The target was a KTSC domain-containing protein from Alphaproteobacteria.

Target sequence: MFISPKYVPDAQWDPERWNGLSQEEAMEQMPGDVVMELGEEIASQSWRNGSWSNVYEYNGKFYSFDEVDMVEFDSPQDAFKRANIGRNDFDEIDSQYVDSKYKHLV

Starting minibinder sequence: GILDEIRRMADETVKDVEDEEVAEHVRNMAEEIVDETKREIAEIRRRLGGSEEGEAAIEDALDSARFRMMVYLKRFKKQYPKREARLARQ

Folding the sequences together gives this model.
Amino acid sequence: MFISPKYVPDAQWDPERWNGLSQEEAMEQMPGDVVMELGEEIASQSWRNGSWSNVYEYNGKFYSFDEVDMVEFDSPQDAFKRANIGRNDFDEIDSQYVDSKYKHLV
Amino acid sequence: GILDEIRRMADETVKDVEDEEVAEHVRNMAEEIVDETKREIAEIRRRLGGSEEGEAAIEDALDSARFRMMVYLKRFKKQYPKREARLARQ
């Protein structure tokens, strides 16, 4: 089961969870953690060789995750491309999720 | 040392992972981080030798490798159950 994080209004931001940081400070210092906890996962994919990638939407931006790195994009198309969503030429896709709003990009 | 710790972090994380291809992938990621860090340390030693600056740079490289592994494993722990749930529906 996937639990999709939601954007948190300032009143719901828990500084203790984030080492006393504001939302803006946390995005500057640990953006991947913020995006993965508070953003909305719009794509997720794994391949049979054990690798995976994700795409999150947060604050009007799109974030592609490979296993280690995160890259910010203005468009979901670019984030999907960097995350290889739908790509199966180097290995077989064994699981995939794509938000219905963005399925036309696959 | 820290490089052995990175390997142990991978082994501990995958001890309950039933998919052997996934477990091997995680172990391979740990070895890639270890190998990259060894190459970085060798370059630091070539350039800076045993200087105080060189020793500090090596410590930073080791700390960075451990942090990178921690980030990878944190993401793996979020992703793996999602993959398993999707496969169970197939």

Every structure and every effect on binding described here was predicted by computation, and none was measured.

The first trial put asparagine in place of binder Tyr72, and predicted affinity decreased sharply. The tyrosine, on helix 3, had packed against target Trp52, Glu67 and Val68, whereas the variant could not be placed reliably on the target. A small amide probably could not cover the surface that the aromatic ring had filled.

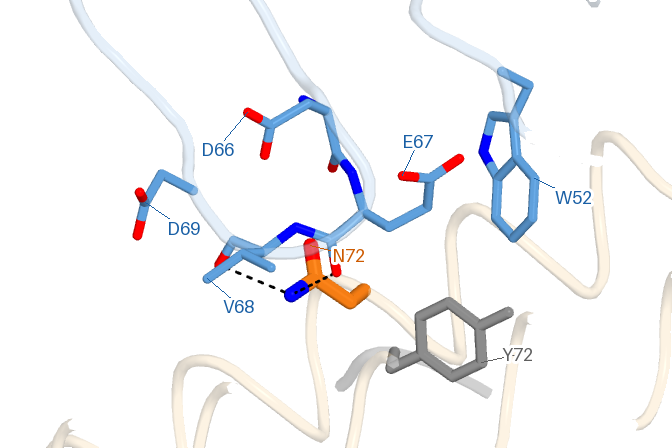
Asparagine in place of binder Tyr72 near target Trp52, Glu67 and Val68, with the old side chain gray, the new one orange and target residues blue. Dashes in these pictures mark polar contacts in a single prediction; the text counts only contacts that most of the models share.

With leucine in place of Val22, on binder helix 2, the design ranked far lower. Valine had only grazed target Gly50, and the variant had no dependable binding mode. So light a contact explained little, although the larger leucine may have lacked room.

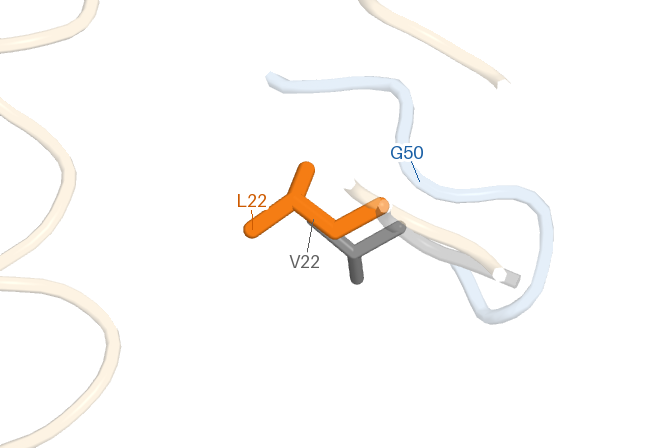
Leucine in place of binder Val22, beside target Gly50.

Trial 3 combined tyrosine in place of Lys74 with lysine in place of Phe76, both on binder helix 3, and predicted affinity fell steeply. Lys74 had formed a salt bridge with target Asp33, and Phe76 had packed against target Trp52. The variant's position on the target was uncertain. Losing either the charge pair or the aromatic contact could have been responsible.

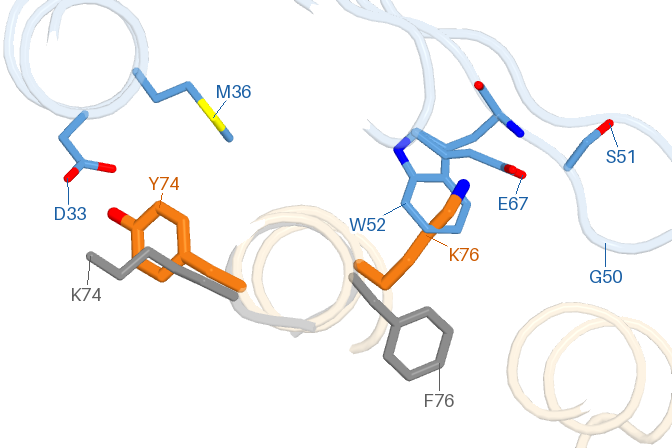
Tyrosine in place of binder Lys74 and lysine in place of Phe76, overlaid on the earlier pose near target Asp33 and Trp52.

Glutamate in place of Lys82 and asparagine in place of Arg83, further along the same helix, together ranked much lower. The lysine had packed and formed a salt bridge with target Glu41 and hydrogen-bonded to target Tyr56. The arginine had lain against target Ser46 and paired with target Asp94. No convincing complex emerged, plausibly because two positive charges facing acidic partners were gone and one had become negative.

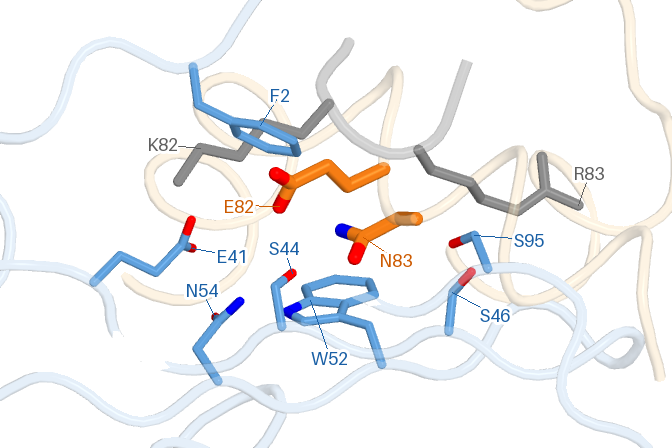
Glutamate in place of binder Lys82 and asparagine in place of Arg83, overlaid on the earlier pose near target Glu41, Ser44 and Ser46.

Trial 5 placed threonine in place of binder Ala85 and tyrosine in place of Arg86, with a large decrease in predicted affinity. Ala85 had made no consistent contact, but Arg86 had hydrogen-bonded to target Ser44 and rested on target Ser95 and Tyr97. The variant did not dock reliably. A rigid ring may have been a poor substitute for flexible arginine, though threonine, which is less suited to helices than alanine, could also have contributed.

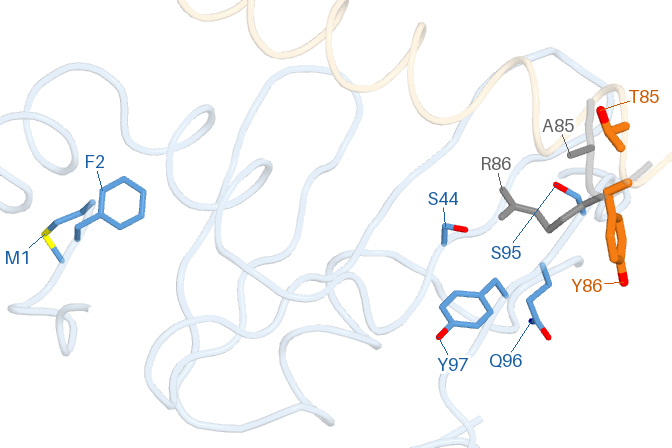
Threonine in place of binder Ala85 and tyrosine in place of Arg86, near target Ser44, Ser95 and Tyr97.

Asparagine in place of Gln79, on binder helix 3, left predicted affinity essentially unchanged. The shorter amide kept the packing on target Trp52 and the hydrogen bond to target Asn54, but lost the one to target Ser44. Binder Lys82 also stopped packing on target Glu41. Neither lost contact seemed essential, and the starting design remained the running best.

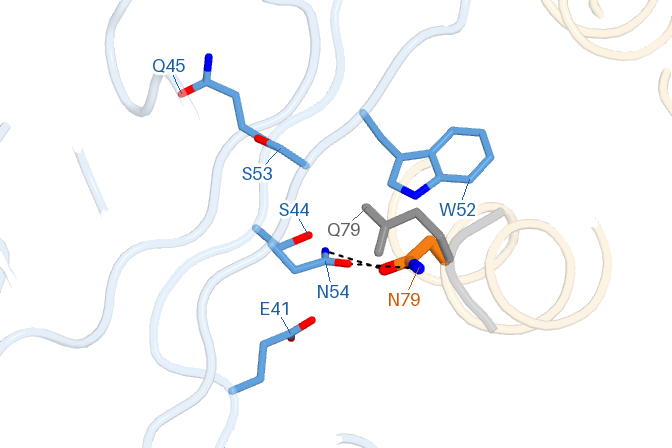
Asparagine in place of binder Gln79, near target Ser44, Trp52 and Asn54.

In trial 7, aspartate in place of Glu18, in a binder loop, ranked about level with the running best. Neither residue touched the target consistently, and the charge was conserved. Binder Lys82 again lost its packing on target Glu41 without apparent cost. The mutation was not kept.

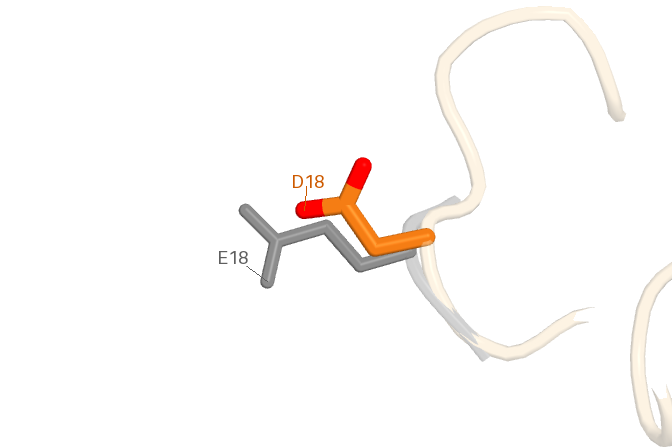
Aspartate in place of binder Glu18, with no target residue close enough to draw.

Predicted affinity dropped heavily with alanine in place of Lys78 and arginine in place of Lys82, both on binder helix 3. Lys78 had packed on target Met36, Lys82 had engaged target Glu41 and Tyr56, and the variant found no well-defined placement. Alanine may have been too short to reach the methionine, or arginine may have fitted poorly despite keeping the charge. The trial did not separate the two.

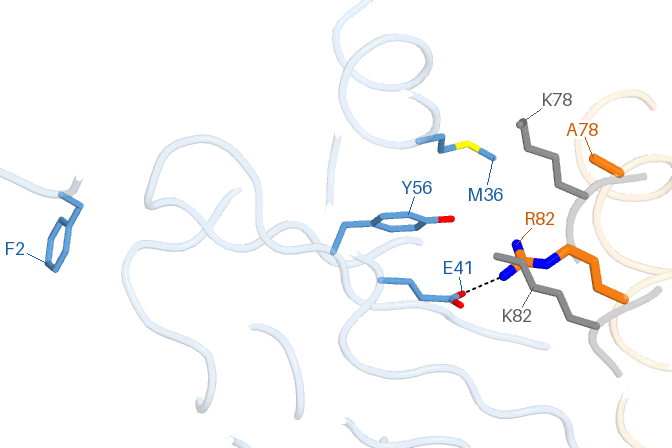
Alanine in place of binder Lys78 and arginine in place of Lys82, near target Met36, Glu41 and Tyr56.

Trial 9 paired asparagine in place of binder Arg86 with histidine in place of Leu87, and the design ranked far lower. Arg86 had reached target Ser44, Ser95 and Tyr97, while Leu87 had packed on target Asp94. The modelled complex was unreliable. Shortening the arginine probably weakened this end of helix 3 as an anchor, but the histidine's share was unknown.

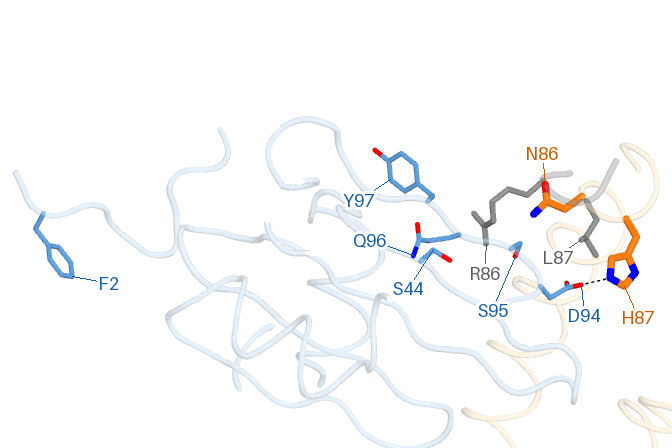
Asparagine in place of binder Arg86 and histidine in place of Leu87, near target Ser44, Asp94, Ser95 and Tyr97.

Leucine in place of binder Lys78 made no appreciable difference to predicted affinity and was not retained. It only brushed target Met36, on which lysine had packed. The hydrogen bond from binder Gln79 to target Ser44 and the packing of binder Lys82 on target Glu41 also disappeared. Position 78 thus appeared not to require a positive charge, but gained nothing from this shorter hydrophobic side chain.

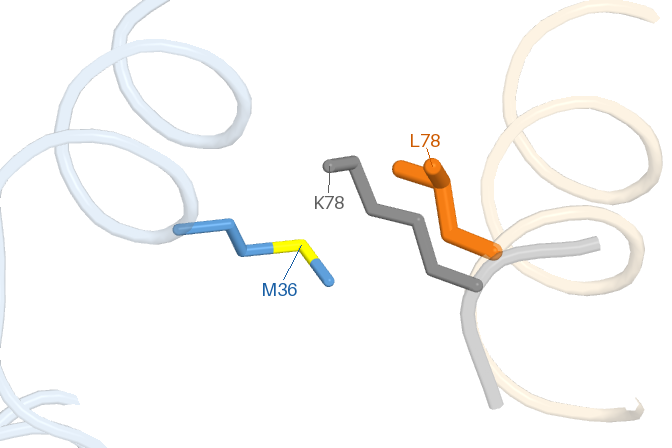
Leucine in place of binder Lys78, beside target Met36.

With glutamine in place of binder Arg86, predicted affinity decreased. Glutamine still packed on target Ser95 but lost the contacts with target Ser44 and Tyr97. Binder Lys82 gave up its packing on target Glu41 and its hydrogen bond to target Tyr56, and binder Lys74 came near the like-charged target Arg17. This single mutation suggested that arginine's reach and charged tip mattered, in line with both paired trials that had replaced it.

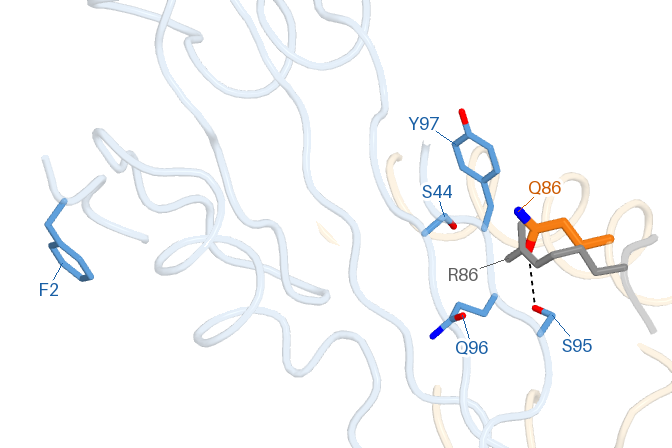
Glutamine in place of binder Arg86, near target Ser44, Ser95 and Tyr97.

Trial 12 introduced arginine in place of binder Tyr72 and threonine in place of Lys82, and ranked much lower. The original residues had engaged target Trp52, Glu67 and Val68 and target Glu41 and Tyr56, respectively. No trustworthy arrangement was found for the variant. Given the first trial, losing the ring was a likely cause, although losing the lysine could have added to it.

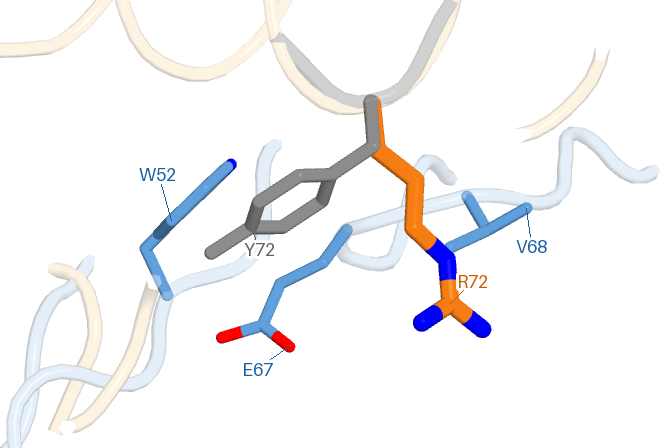
Arginine in place of binder Tyr72, overlaid on the earlier pose near target Trp52, Glu67 and Val68.

Glutamate in place of Arg47 on binder helix 2, together with histidine in place of Gln79, increased predicted affinity. Position 47 made no lasting contact before or after. Histidine kept the hydrogen bond to target Ser44 and the packing on target Trp52, while the bond to target Asn54 passed to binder Arg75. That arginine also packed on Trp52 and released the backbone of target Val68, which gained packing from binder Ile33. Binder Lys82 lost its packing on target Glu41 and its bond to target Tyr56. A ring beside the tryptophan may have helped, but neither mutation was tested alone. Both entered the new running best.

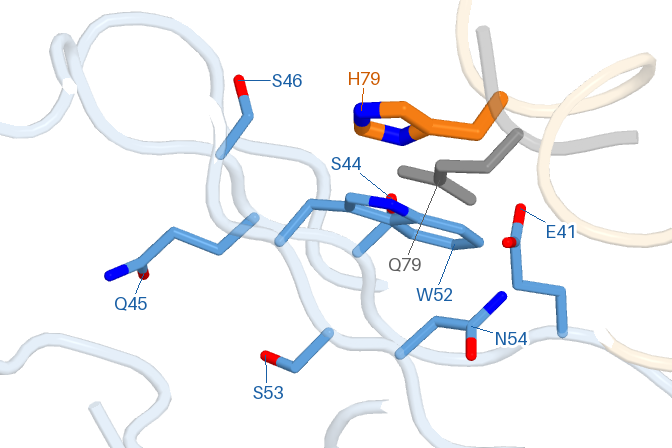
Histidine in place of binder Gln79, near target Ser44, Trp52 and Asn54.

Trial 14 added arginine in place of Met29 on binder helix 2 and glutamate in place of Ala56 on binder helix 3, and the design ranked higher. Methionine had packed on target Glu67, whereas arginine formed a salt bridge with it, and binder His25 gained packing there too. Binder position 56 had no regular contact in either form. Binder Arg75 regained its hydrogen bond to the target Val68 backbone and lost those to target Asn54 and the Glu67 backbone. Binder Ile33 left Val68, and binder Asp19 approached the like-charged target Asp94. The new salt bridge was the likeliest explanation, though it was not isolated. Both mutations were carried forward.

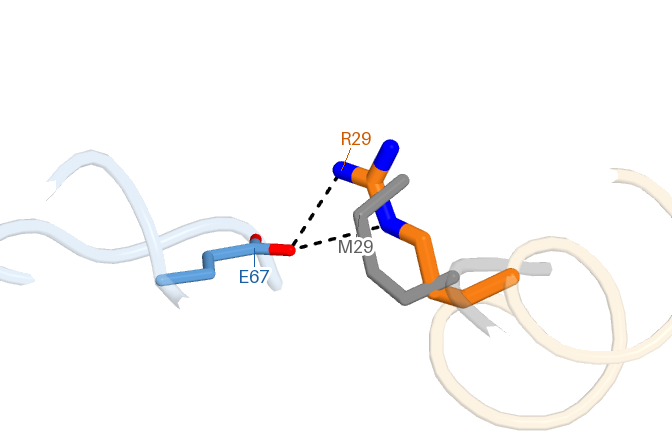
Arginine in place of binder Met29, beside target Glu67.

Arginine in place of binder Lys78 brought an increase in predicted affinity and joined the running best. It kept the packing on target Met36 but not the hydrogen bond that lysine had by then made to that residue's backbone. Binder Val71 gained packing on target Val68, while binder Arg75 lost its contacts with target Phe65 and the Val68 backbone. These shifts did not clearly explain the gain, although a long cation may have suited a site next to target Glu37.

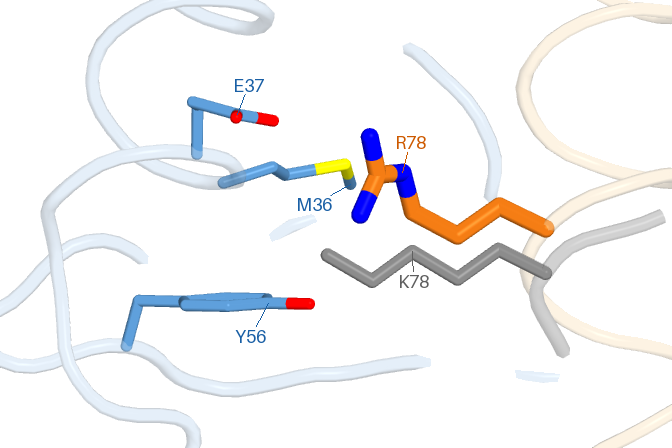
Arginine in place of binder Lys78, near target Met36, Glu37 and Tyr56.

In trial 16, glutamate in place of Gln90, the binder's last residue, ranked far below the running best. Glutamine had lightly touched target Asp94, Ser95 and Gln96, but glutamate held no stable contact. Binder Arg75 gained packing on target Phe65 and lost a salt bridge to target Asp33, while binder Val71 and Leu87 lost their packing on target Val68 and Ser95, respectively. Repulsion from Asp94 may have unsettled the helix.

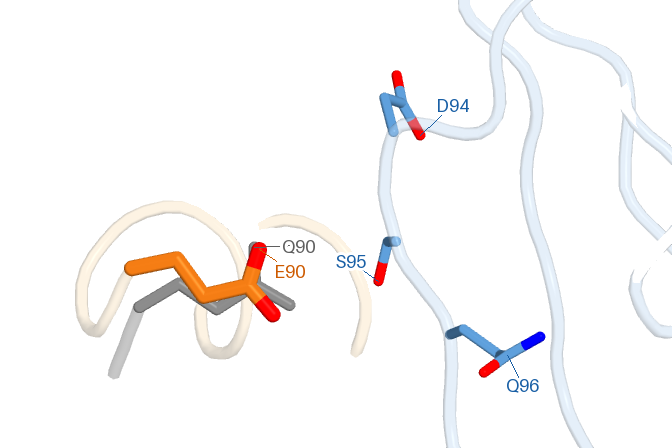
Glutamate in place of binder Gln90, near target Asp94, Ser95 and Gln96.

Predicted affinity held about steady with serine in place of Glu21, on binder helix 2. Glutamate had packed on target Arg48, whereas serine only skimmed target Arg48, Asn49 and Gly50. This peripheral contact seemed to contribute little, and the running best kept its glutamate.

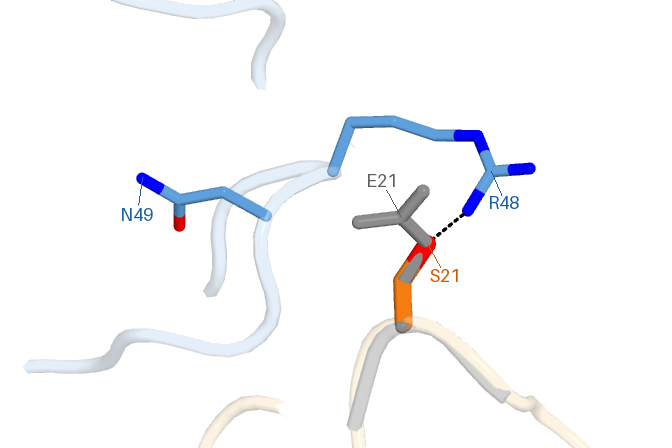
Serine in place of binder Glu21, near target Arg48 and Asn49.

Trial 18 combined proline in place of Glu20 on binder helix 2 with arginine in place of Glu55 on helix 3, and predicted affinity decreased greatly. Neither position contacted the target consistently before or after, and only the packing of binder Val71 on target Val68 was lost. The contacts did not account for so large a change, which may have arisen within the binder itself.

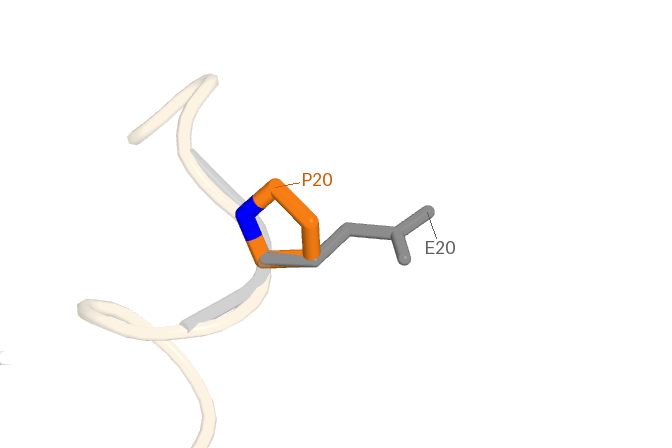
Proline in place of binder Glu20, with no target residue close enough to draw.

The best design overall came from trial 15 and carried Arg29, Glu47, Glu56, Arg78 and His79. It ranked far higher than the start, and its interface was predicted with confidence.

Final sequence: GILDEIRRMADETVKDVEDEEVAEHVRNRAEEIVDETKREIAEIRRELGGSEEGEEAIEDALDSARFRMMVYLKRFKRHYPKREARLARQ

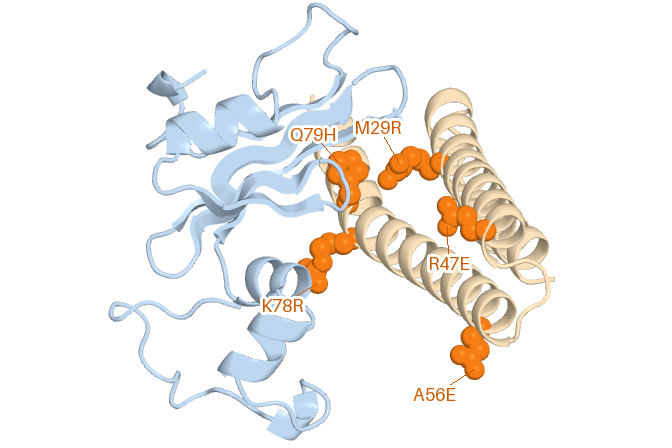
The final complex, with the target pale blue, the binder pale orange and side chains that differ from the start as orange spheres.

Taken together, the predictions favored a binder helix that presented rings to target Trp52 and long positive side chains to the acidic residues around it. Binder Tyr72, Phe76 and His79 all packed on that tryptophan, with the clearest evidence for Tyr72, while position 79 also tolerated an amide. Binder Val71 and Arg75 covered target Val68, and Arg75 and Arg78 covered target Met36. Salt bridges ran from binder Lys74 and Arg75 to target Asp33, from Arg83 to target Asp94, and from Arg86 to target Glu41, with Arg86 also reaching target Ser44 and Tyr97. From helix 2, His25 and Arg29 engaged target Glu67.

The predictions disfavored losing the ring at binder position 72, shortening Arg86, putting leucine at position 22 and adding a negative charge at position 90, near target Asp94. Every variant that replaced binder Lys82 also ranked far lower, but each carried a second mutation and the lysine made no steady contact in the final model, so its importance remained uncertain.